Designing an antibody Fv against a DUF3850 domain-containing protein

A phenylalanine juts from a strand of the target, a DUF3850 domain-containing protein from the Terrabacteria group, and meets both the heavy and light chains of an antibody Fv. Nothing here is measured in a laboratory: the structures and all effects on binding are a model's predictions.

Target sequence: MVTHKIKILPEYFKAVAEGRKTFEIRNNDRNYREGDTVVLQEWDGQYTGFQITKQIGFVTDFEQKPGYVVFGLV

Starting design: VH: QVQLVQSGAEVKKPGASVKVSCKASGYTFNSNAIHWVRQAPGQGLEWMGYINPDTGTPKYNEKFKGKATMTSDTSASTAYMELSSLRSDDTAVYYCARGGDGGDPYFLYWGQGTTVTVSS VL: DIVMTQSPSTLSASVGDRVTITCKASQSIFVDLAWYQQKPGKAPKLLISDASTLQSGVPSRFSGSGSGTEFTLTISSLQPDDFATYFCQQANDESKTFGQGTKLEIK

Predicted complex (target, then binder):
Amino acid sequence: MVTHKIKILPEYFKAVAEGRKTFEIRNNDRNYREGDTVVLQEWDGQYTGFQITKQIGFVTDFEQKPGYVVFGLV
Amino acid sequence: QVQLVQSGAEVKKPGASVKVSCKASGYTFNSNAIHWVRQAPGQGLEWMGYINPDTGTPKYNEKFKGKATMTSDTSASTAYMELSSLRSDDTAVYYCARGGDGGDPYFLYWGQGTTVTVSS
Amino acid sequence: DIVMTQSPSTLSASVGDRVTITCKASQSIFVDLAWYQQKPGKAPKLLISDASTLQSGVPSRFSGSGSGTEFTLTISSLQPDDFATYFCQQANDESKTFGQGTKLEIK
Repeated sequence: MVTHKIKILPEYFKAVAEGRKTFEIRNNDRNYREGDTVVLQEWDGQYTGFQITKQIGFVTDFEQKPGYVVFGLV
Repeated sequence: QVQLVQSGAEVKKPGASVKVSCKASGYTFNSNAIHWVRQAPGQGLEWMGYINPDTGTPKYNEKFKGKATMTSDTSASTAYMELSSLRSDDTAVYYCARGGDGGDPYFLYWGQGTTVTVSS
Repeated sequence: DIVMTQSPSTLSASVGDRVTITCKASQSIFVDLAWYQQKPGKAPKLLISDASTLQSGVPSRFSGSGSGTEFTLTISSLQPDDFATYFCQQANDESKTFGQGTKLEIK
């Protein structure tokens, strides 16, 4: 099990915090796997000092550009 | 070594305003937000908000909207918090703080605190 | 908002005692919790990050544990320098919420 620390823009950070955004679309250069942990660090040209931690749910590359995946946030 | 050095203690009358400064050194000033935390006498810690020095954008705890104004001056590596329309219950120690490296959300670096006393 | 509840509010103990302070979160915060120590007239000092990671320079008698909603700070053998107030703080939302504090008094 791996923890991935990744940047997220404030608009999307707010949506995740409010439970409205339950997924991420990312270049899979980090090999995101179901069951891994993701730490979404709010970043607006610099770190704001806020984060949200989620577990990675279902992962798929269906209909994505090569190298990209969609994964759920649980 | 990261340091946050705050301006000195203030004694104010009700209705006045006060501006507290927090000078940062030992890192790239606009790489992290500067947070403000208050502690009323004999009480716990209360997060007030932050200033993003890169964009000049603040974010406030709802409780302090309209009371606090957070700004920064990148050329002076200094964050500011102004408290307006002071009341006796604004008497507190005010800290500036920064998260750890790499976007760490826990306050590793603290200013020494600025005591603001509001009395008639 | 995530509410953090500490217990006990005040704790009296003797040098050499093992003491435990508890924080409860109103919802899961995974391991996104810090412990701070604050002595009178001083700024808080970060002791533990991510529930269990000891900060550099913090004595090994301090340890943290827990995940989800329940967290503990343990001092395995209390020293005179440890009398202080301890705060937990969560870091898993749009806010920073501190526990109300635990005052540790050494007999």

Numbering runs sequentially along each chain and follows no antibody scheme. Binder residues are marked heavy or light, and all others belong to the target. The phenylalanine is Phe50, on a strand that continues to Gln55. The site also takes in the preceding loop, around Asp44 to Gly49, a strand bearing Gln41 and Glu42, and part of a helix. Each variant is ranked against the baseline, the best design so far.

Trial 1. Q: Does the heavy Y50L variant gain or lose affinity for the target? A: It is predicted to lose affinity. Heavy Tyr50, in CDR-H2, rests against target Thr48 and Phe50. Leucine is hydrophobic but shorter and has no flat ring, so it may cover that surface less well. The variant has no reliable pose to confirm this, and the tyrosine stays.

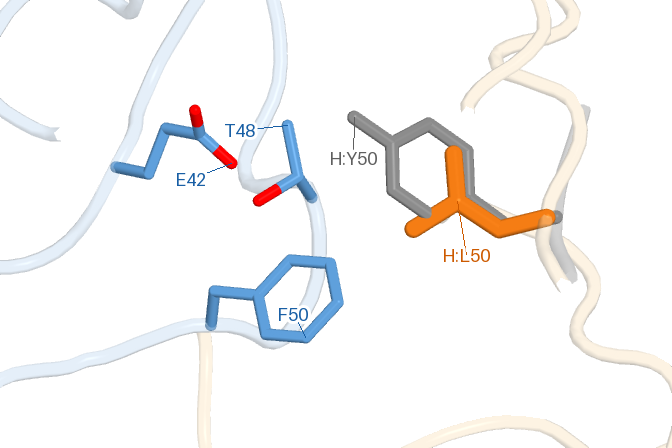
Heavy Y50L is shown with the old side chain in gray, the new one in orange, and target Glu42, Thr48 and Phe50 in blue. Only one of the repeated predictions is pictured each time, with dashes for its possible hydrogen bonds; the discussion ignores those that don't recur across predictions.

Trial 2. Q: Is the interaction likely to be reinforced by heavy G103I? A: No, it is predicted to be badly undermined. Heavy Gly103, in CDR-H3, hydrogen bonds through its backbone to target Gln41. Where the isoleucine would sit is uncertain, but a bulky, branched side chain could crowd this close approach or reshape the loop. The change is dropped.

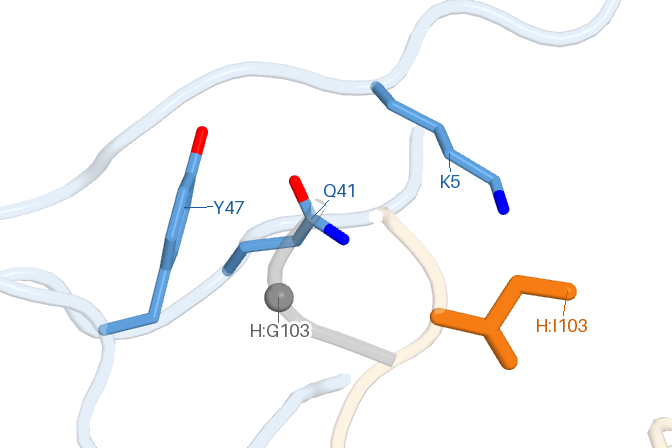
Heavy G103I is laid onto the earlier design's pose beside target Lys5, Gln41 and Tyr47.

Trial 3. Q: Does heavy N52H hurt or help binding? A: It hurts predicted binding. Heavy Asn52, in CDR-H2, hydrogen bonds to the backbone and side chain of target Asp44, and to Gln46, which it also lies against. A histidine ring probably cannot match the geometry of that small amide, although its own placement is unresolved. The asparagine stays.

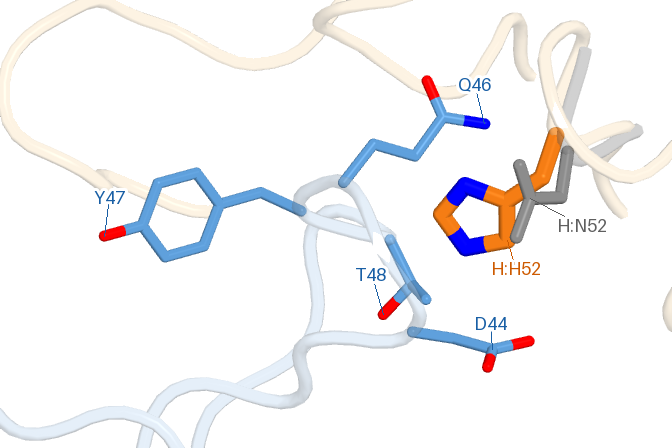
Heavy N52H is overlaid on the earlier pose with target Asp44, Gln46, Tyr47 and Thr48.

Trial 4. Q: May I ask whether heavy G102P with light K96R reduces the binder's hold? A: Yes, the modelled hold is reduced. The backbone of heavy Gly102, in CDR-H3, hydrogen bonds to target Gln41. Light Lys96, in CDR-L3, bonds to the backbone of Gly49 and leans on Phe50. Proline restricts the backbone and removes its amide hydrogen, while arginine brings a broader charged tip. With two changes and no dependable pose, this trial cannot assign the loss, and the pair is set aside.

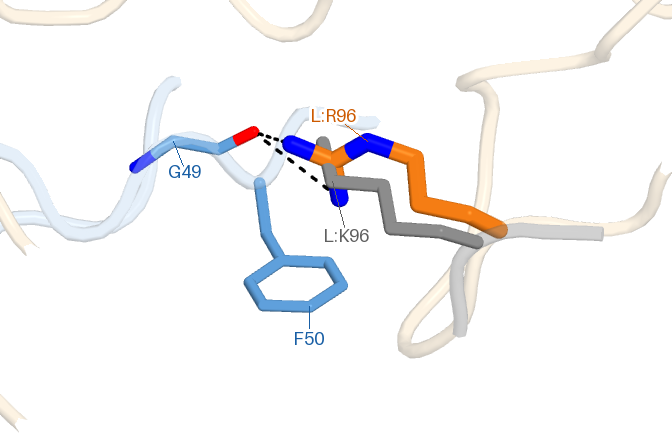
Light K96R appears beside target Gly49 and Phe50.

Trial 5. Q: How does the heavy N52D variant bind compared with the baseline? A: It is predicted to bind far more weakly. Aspartate keeps the shape of heavy Asn52, but its charged side chain cannot donate hydrogen bonds. No trustworthy pose emerges, though a negative charge facing target Asp44 would plausibly turn attraction into repulsion. The baseline stands.

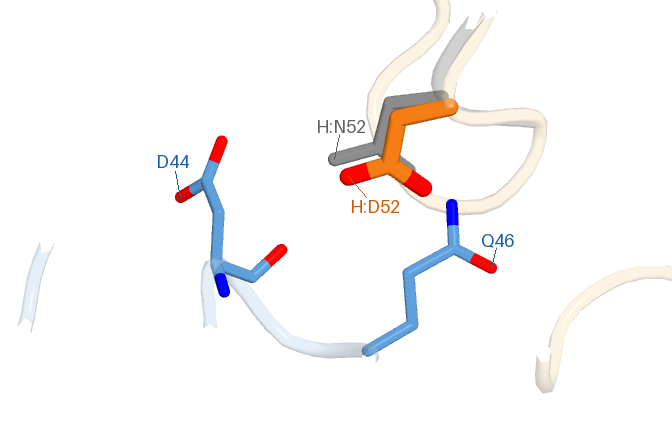
Heavy N52D is placed on the earlier pose near target Asp44 and Gln46.

Trial 6. Q: What happens to binding if we go with light D93G? A: Predicted binding improves. Light Asp93, in CDR-L3, only grazes target Phe13, Phe50, Gln51 and Ile52, whereas glycine forms a backbone-to-backbone hydrogen bond with Gln51. Shedding the side chain probably lets the loop settle against the strand. Neighbouring light Glu94 loses its packing against Phe13 and Lys14 in the target helix, apparently a tolerable cost. Light D93G joins the baseline.

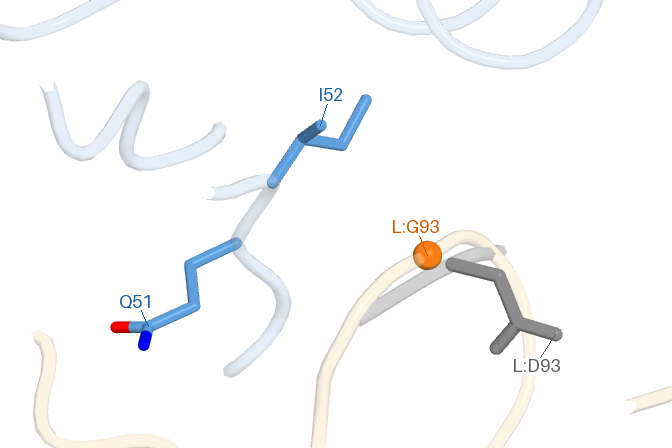
Light D93G is shown with target Gln51 and Ile52.

Trial 7. Q: Does the heavy Y50K variant gain or lose affinity? A: It suffers a large predicted loss. The ring of heavy Tyr50, which lies against target Thr48 and Phe50, gives way to a flexible, charged chain that cannot be placed with confidence. As with leucine, the missing aromatic surface is a likely cause, and a charge beside Phe50 may add to the cost. The tyrosine is kept.

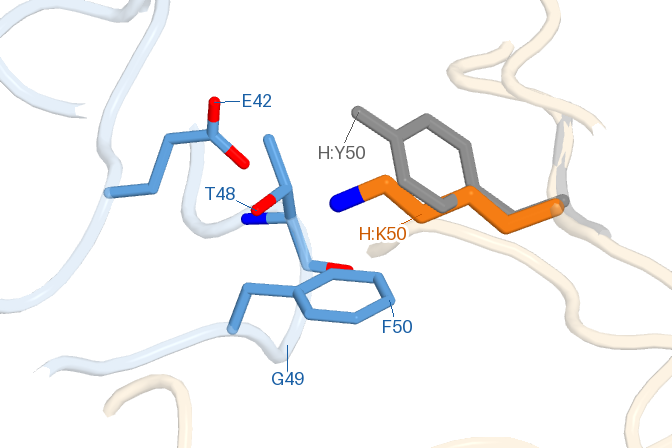
Heavy Y50K is superimposed on the earlier pose with target Glu42, Thr48, Gly49 and Phe50.

Trial 8. Q: Is the interaction likely to be reinforced by heavy G103P? A: Yes, it is predicted to be reinforced. In the current baseline, heavy Gly103 only brushes target Gln41, Tyr47 and Gln51, while proline nestles against Gln41 and Tyr47. Its compact ring may fill the space and steady CDR-H3 in a way isoleucine cannot. The gain comes even though target Thr48 loses its packing with heavy Ala33 and heavy Tyr50, and its backbone hydrogen bond with heavy His35. Heavy G103P is carried forward alongside light D93G.

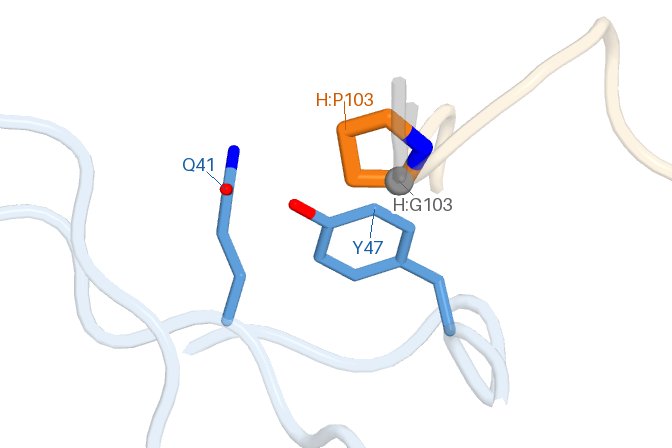
Heavy G103P appears with target Gln41 and Tyr47.

Trial 9. Q: Do heavy Y50R and light F30Y together hurt or help? A: They hurt computed binding. Heavy Arg50 still lies against target Phe50. Light Tyr30, in CDR-L1, keeps the phenylalanine's contacts with Thr53 and Lys54 and adds a hydrogen bond to the backbone of Val74. Heavy Asp54 also gains packing with Gln46, and heavy Lys59 with Phe50. These contacts do not explain the decline. Losing the ring of heavy Tyr50 would fit earlier trials, but neither change is isolated, and both are dropped.

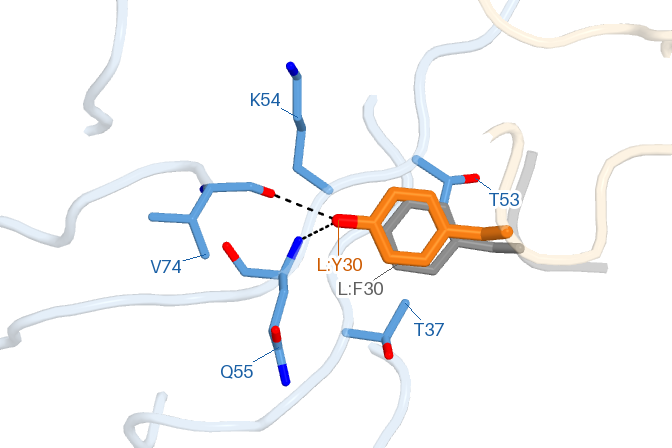
Light F30Y is shown among target Thr37, Thr53, Lys54, Gln55 and Val74.

Trial 10. Q: If I may ask, does light K96R alone reduce the hold on the target? A: Yes, the predicted hold is reduced. Like lysine, arginine hydrogen bonds to the backbone of target Gly49 and rests on Phe50, so the contacts offer no reason for the difference. The baseline keeps its lysine.

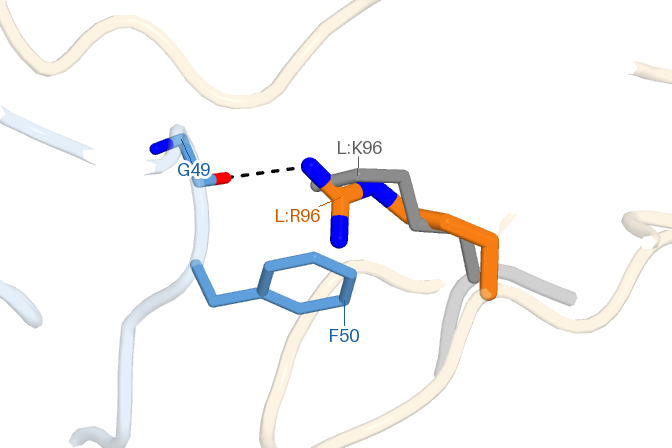
Light K96R is drawn next to target Gly49 and Phe50.

Trial 11. Q: How does the variant with heavy N30T and light D32N bind compared with the baseline? A: It is expected to bind about as well. Heavy position 30, in CDR-H1, bonds to target Gln46 through its backbone, which threonine also supplies. In CDR-L1, light Asn32 preserves the aspartate's hydrogen bonds to Gln51 and Thr53, suggesting that they need no charge. Light Glu94 regains contact with Lys14, without evident benefit. Neither change is adopted.

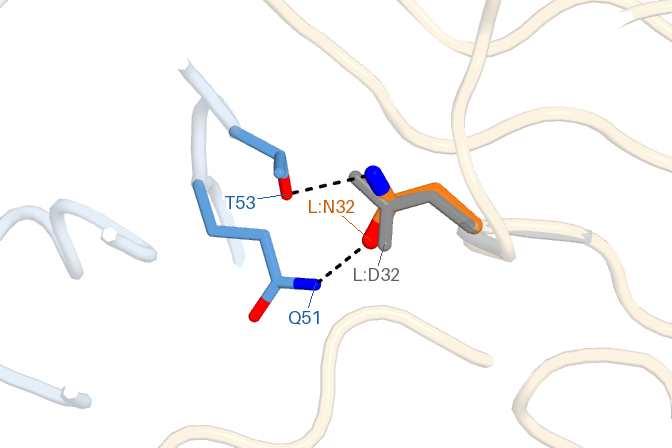
Light D32N is shown with target Gln51 and Thr53.

Trial 12. Q: What happens to binding with light N92Y? A: Predicted binding gets much weaker. Light Asn92, in CDR-L3, hydrogen bonds to the backbone of target Thr53. Tyrosine may be too large to fit beside the strand and keep that bond, though the variant's pose is too uncertain to tell. The change is discarded.

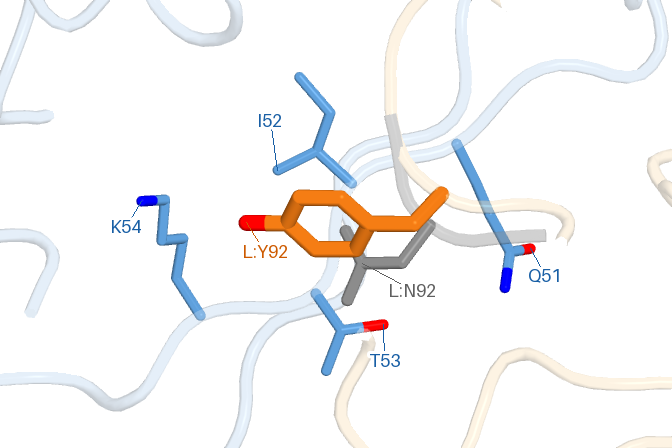
Light N92Y appears alongside target Gln51, Ile52, Thr53 and Lys54.

Trial 13. Q: Does the heavy P58T variant gain or lose affinity? A: Neither; predicted affinity is roughly unchanged. This CDR-H2 position makes no lasting contact with the target as either proline or threonine, which probably accounts for its tolerance. The proline remains.

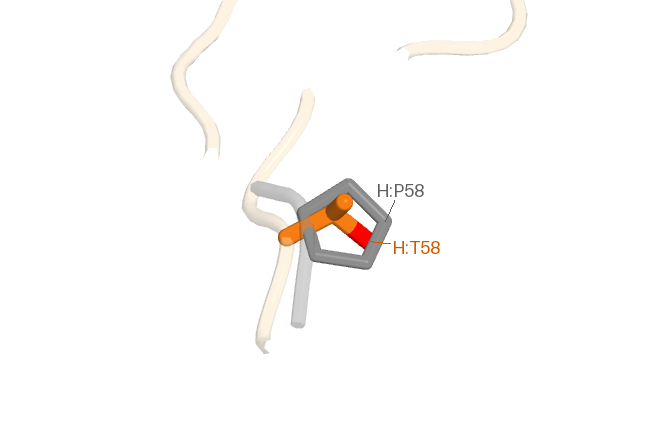
Heavy P58T is shown with no target residue near enough to draw.

Trial 14. Q: Is the interaction likely to be reinforced by light D32E with light N92H? A: No, it is predicted to be severely undermined. Light Glu32 retains the hydrogen bonds to target Gln51 and Thr53 and adds packing against Gln51. Light His92 lies against Ile52 and Thr53 but lacks the asparagine's bond to the Thr53 backbone. Trial 12 makes that missing bond a suspect, although the longer glutamate could also contribute. Neither change is kept.

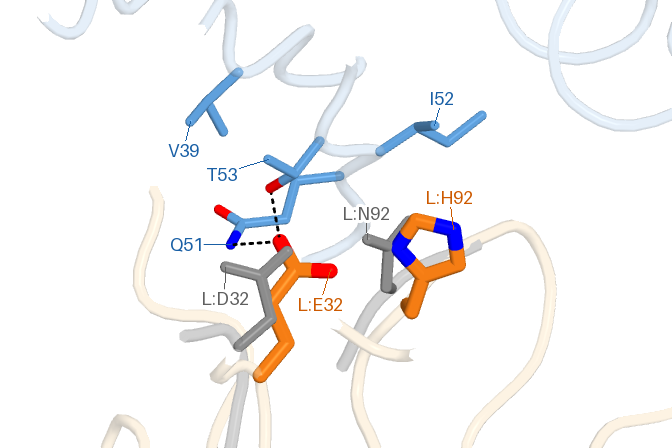
Light D32E and light N92H are drawn with target Val39, Gln51, Ile52 and Thr53.

Trial 15. Q: Does heavy N30A hurt or help binding? A: Neither, according to the prediction. Alanine makes the same backbone hydrogen bond to target Gln46 as asparagine and threonine do, so the side chain seems to matter little. The baseline is unchanged.

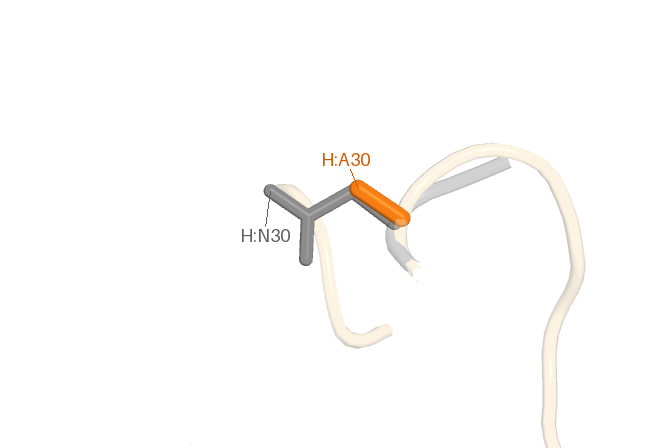
Heavy N30A appears without any target residue close enough to include.

Trial 16. Q: May I ask whether heavy A33G with light K96R reduces the hold? A: No, the predicted hold becomes far firmer. Heavy Ala33, in CDR-H1, only skims target Gln46 and Thr48, and glycine makes no persistent contact. Light Arg96 keeps the lysine's contacts with Gly49 and Phe50. The gains appear in CDR-H2: heavy Tyr50 hydrogen bonds to the backbone of Thr48, heavy Asp54 meets Gln46, and heavy Lys59 forms a salt bridge with Glu42. Since light K96R alone fares worse on this same baseline, heavy A33G makes the difference, perhaps because removing a methyl group lets the heavy chain reseat. Whether the glycine needs the arginine is untested. Both changes are carried forward.

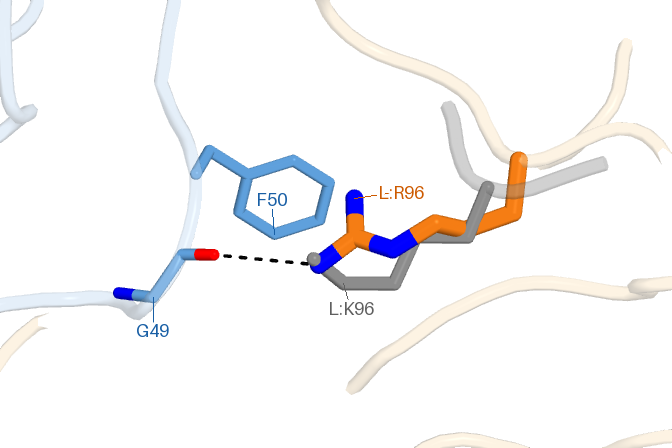
Light K96R is shown near target Gly49 and Phe50.

The best design overall combines heavy A33G and G103P with light D93G and K96R. It is predicted to bind far better than the start, and its interface is modelled with confidence.

Final design: VH: QVQLVQSGAEVKKPGASVKVSCKASGYTFNSNGIHWVRQAPGQGLEWMGYINPDTGTPKYNEKFKGKATMTSDTSASTAYMELSSLRSDDTAVYYCARGGDGPDPYFLYWGQGTTVTVSS VL: DIVMTQSPSTLSASVGDRVTITCKASQSIFVDLAWYQQKPGKAPKLLISDASTLQSGVPSRFSGSGSGTEFTLTISSLQPDDFATYFCQQANGESRTFGQGTKLEIK

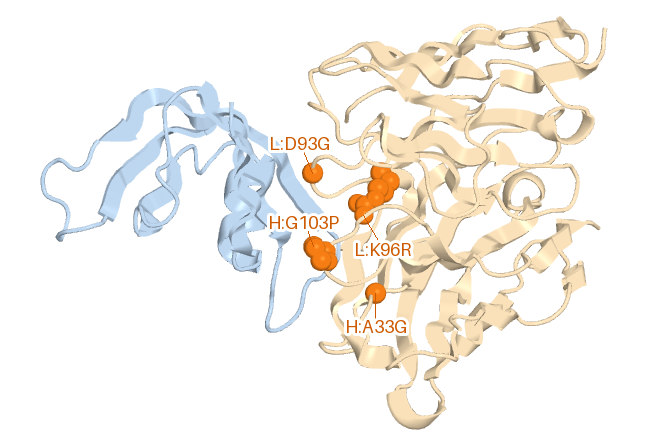
The whole final complex shows the target in pale blue and the binder in pale orange, with side chains that differ from the start as orange spheres.

What does this target want from a binder? The predictions favor an aromatic surround for target Phe50, supplied by heavy His35, heavy Trp47 and heavy Tyr50, and flanked by the long side chains of heavy Lys59 and light Arg96. They favor small polar side chains for hydrogen bonding: asparagine at heavy 52 for Asp44, aspartate or asparagine at light 32 for Gln51 and Thr53, and asparagine at light 92, although its bond to Thr53 is not seen in the final interface. Light Phe30 and heavy Pro105 add packing along the target strand.

Where the loops come close, the predictions favor compact residues: glycine at light 93 for backbone pairing with Gln51, proline at heavy 103 against Gln41 and Tyr47, and glycine at heavy 33 combined with arginine at light 96. Heavy positions 30 and 58 tolerate the changes tried. The predictions argue against giving up the ring at heavy 50, placing aspartate or histidine at heavy 52, putting isoleucine at heavy 103 or a bulky ring at light 92, and making light K96R without heavy A33G.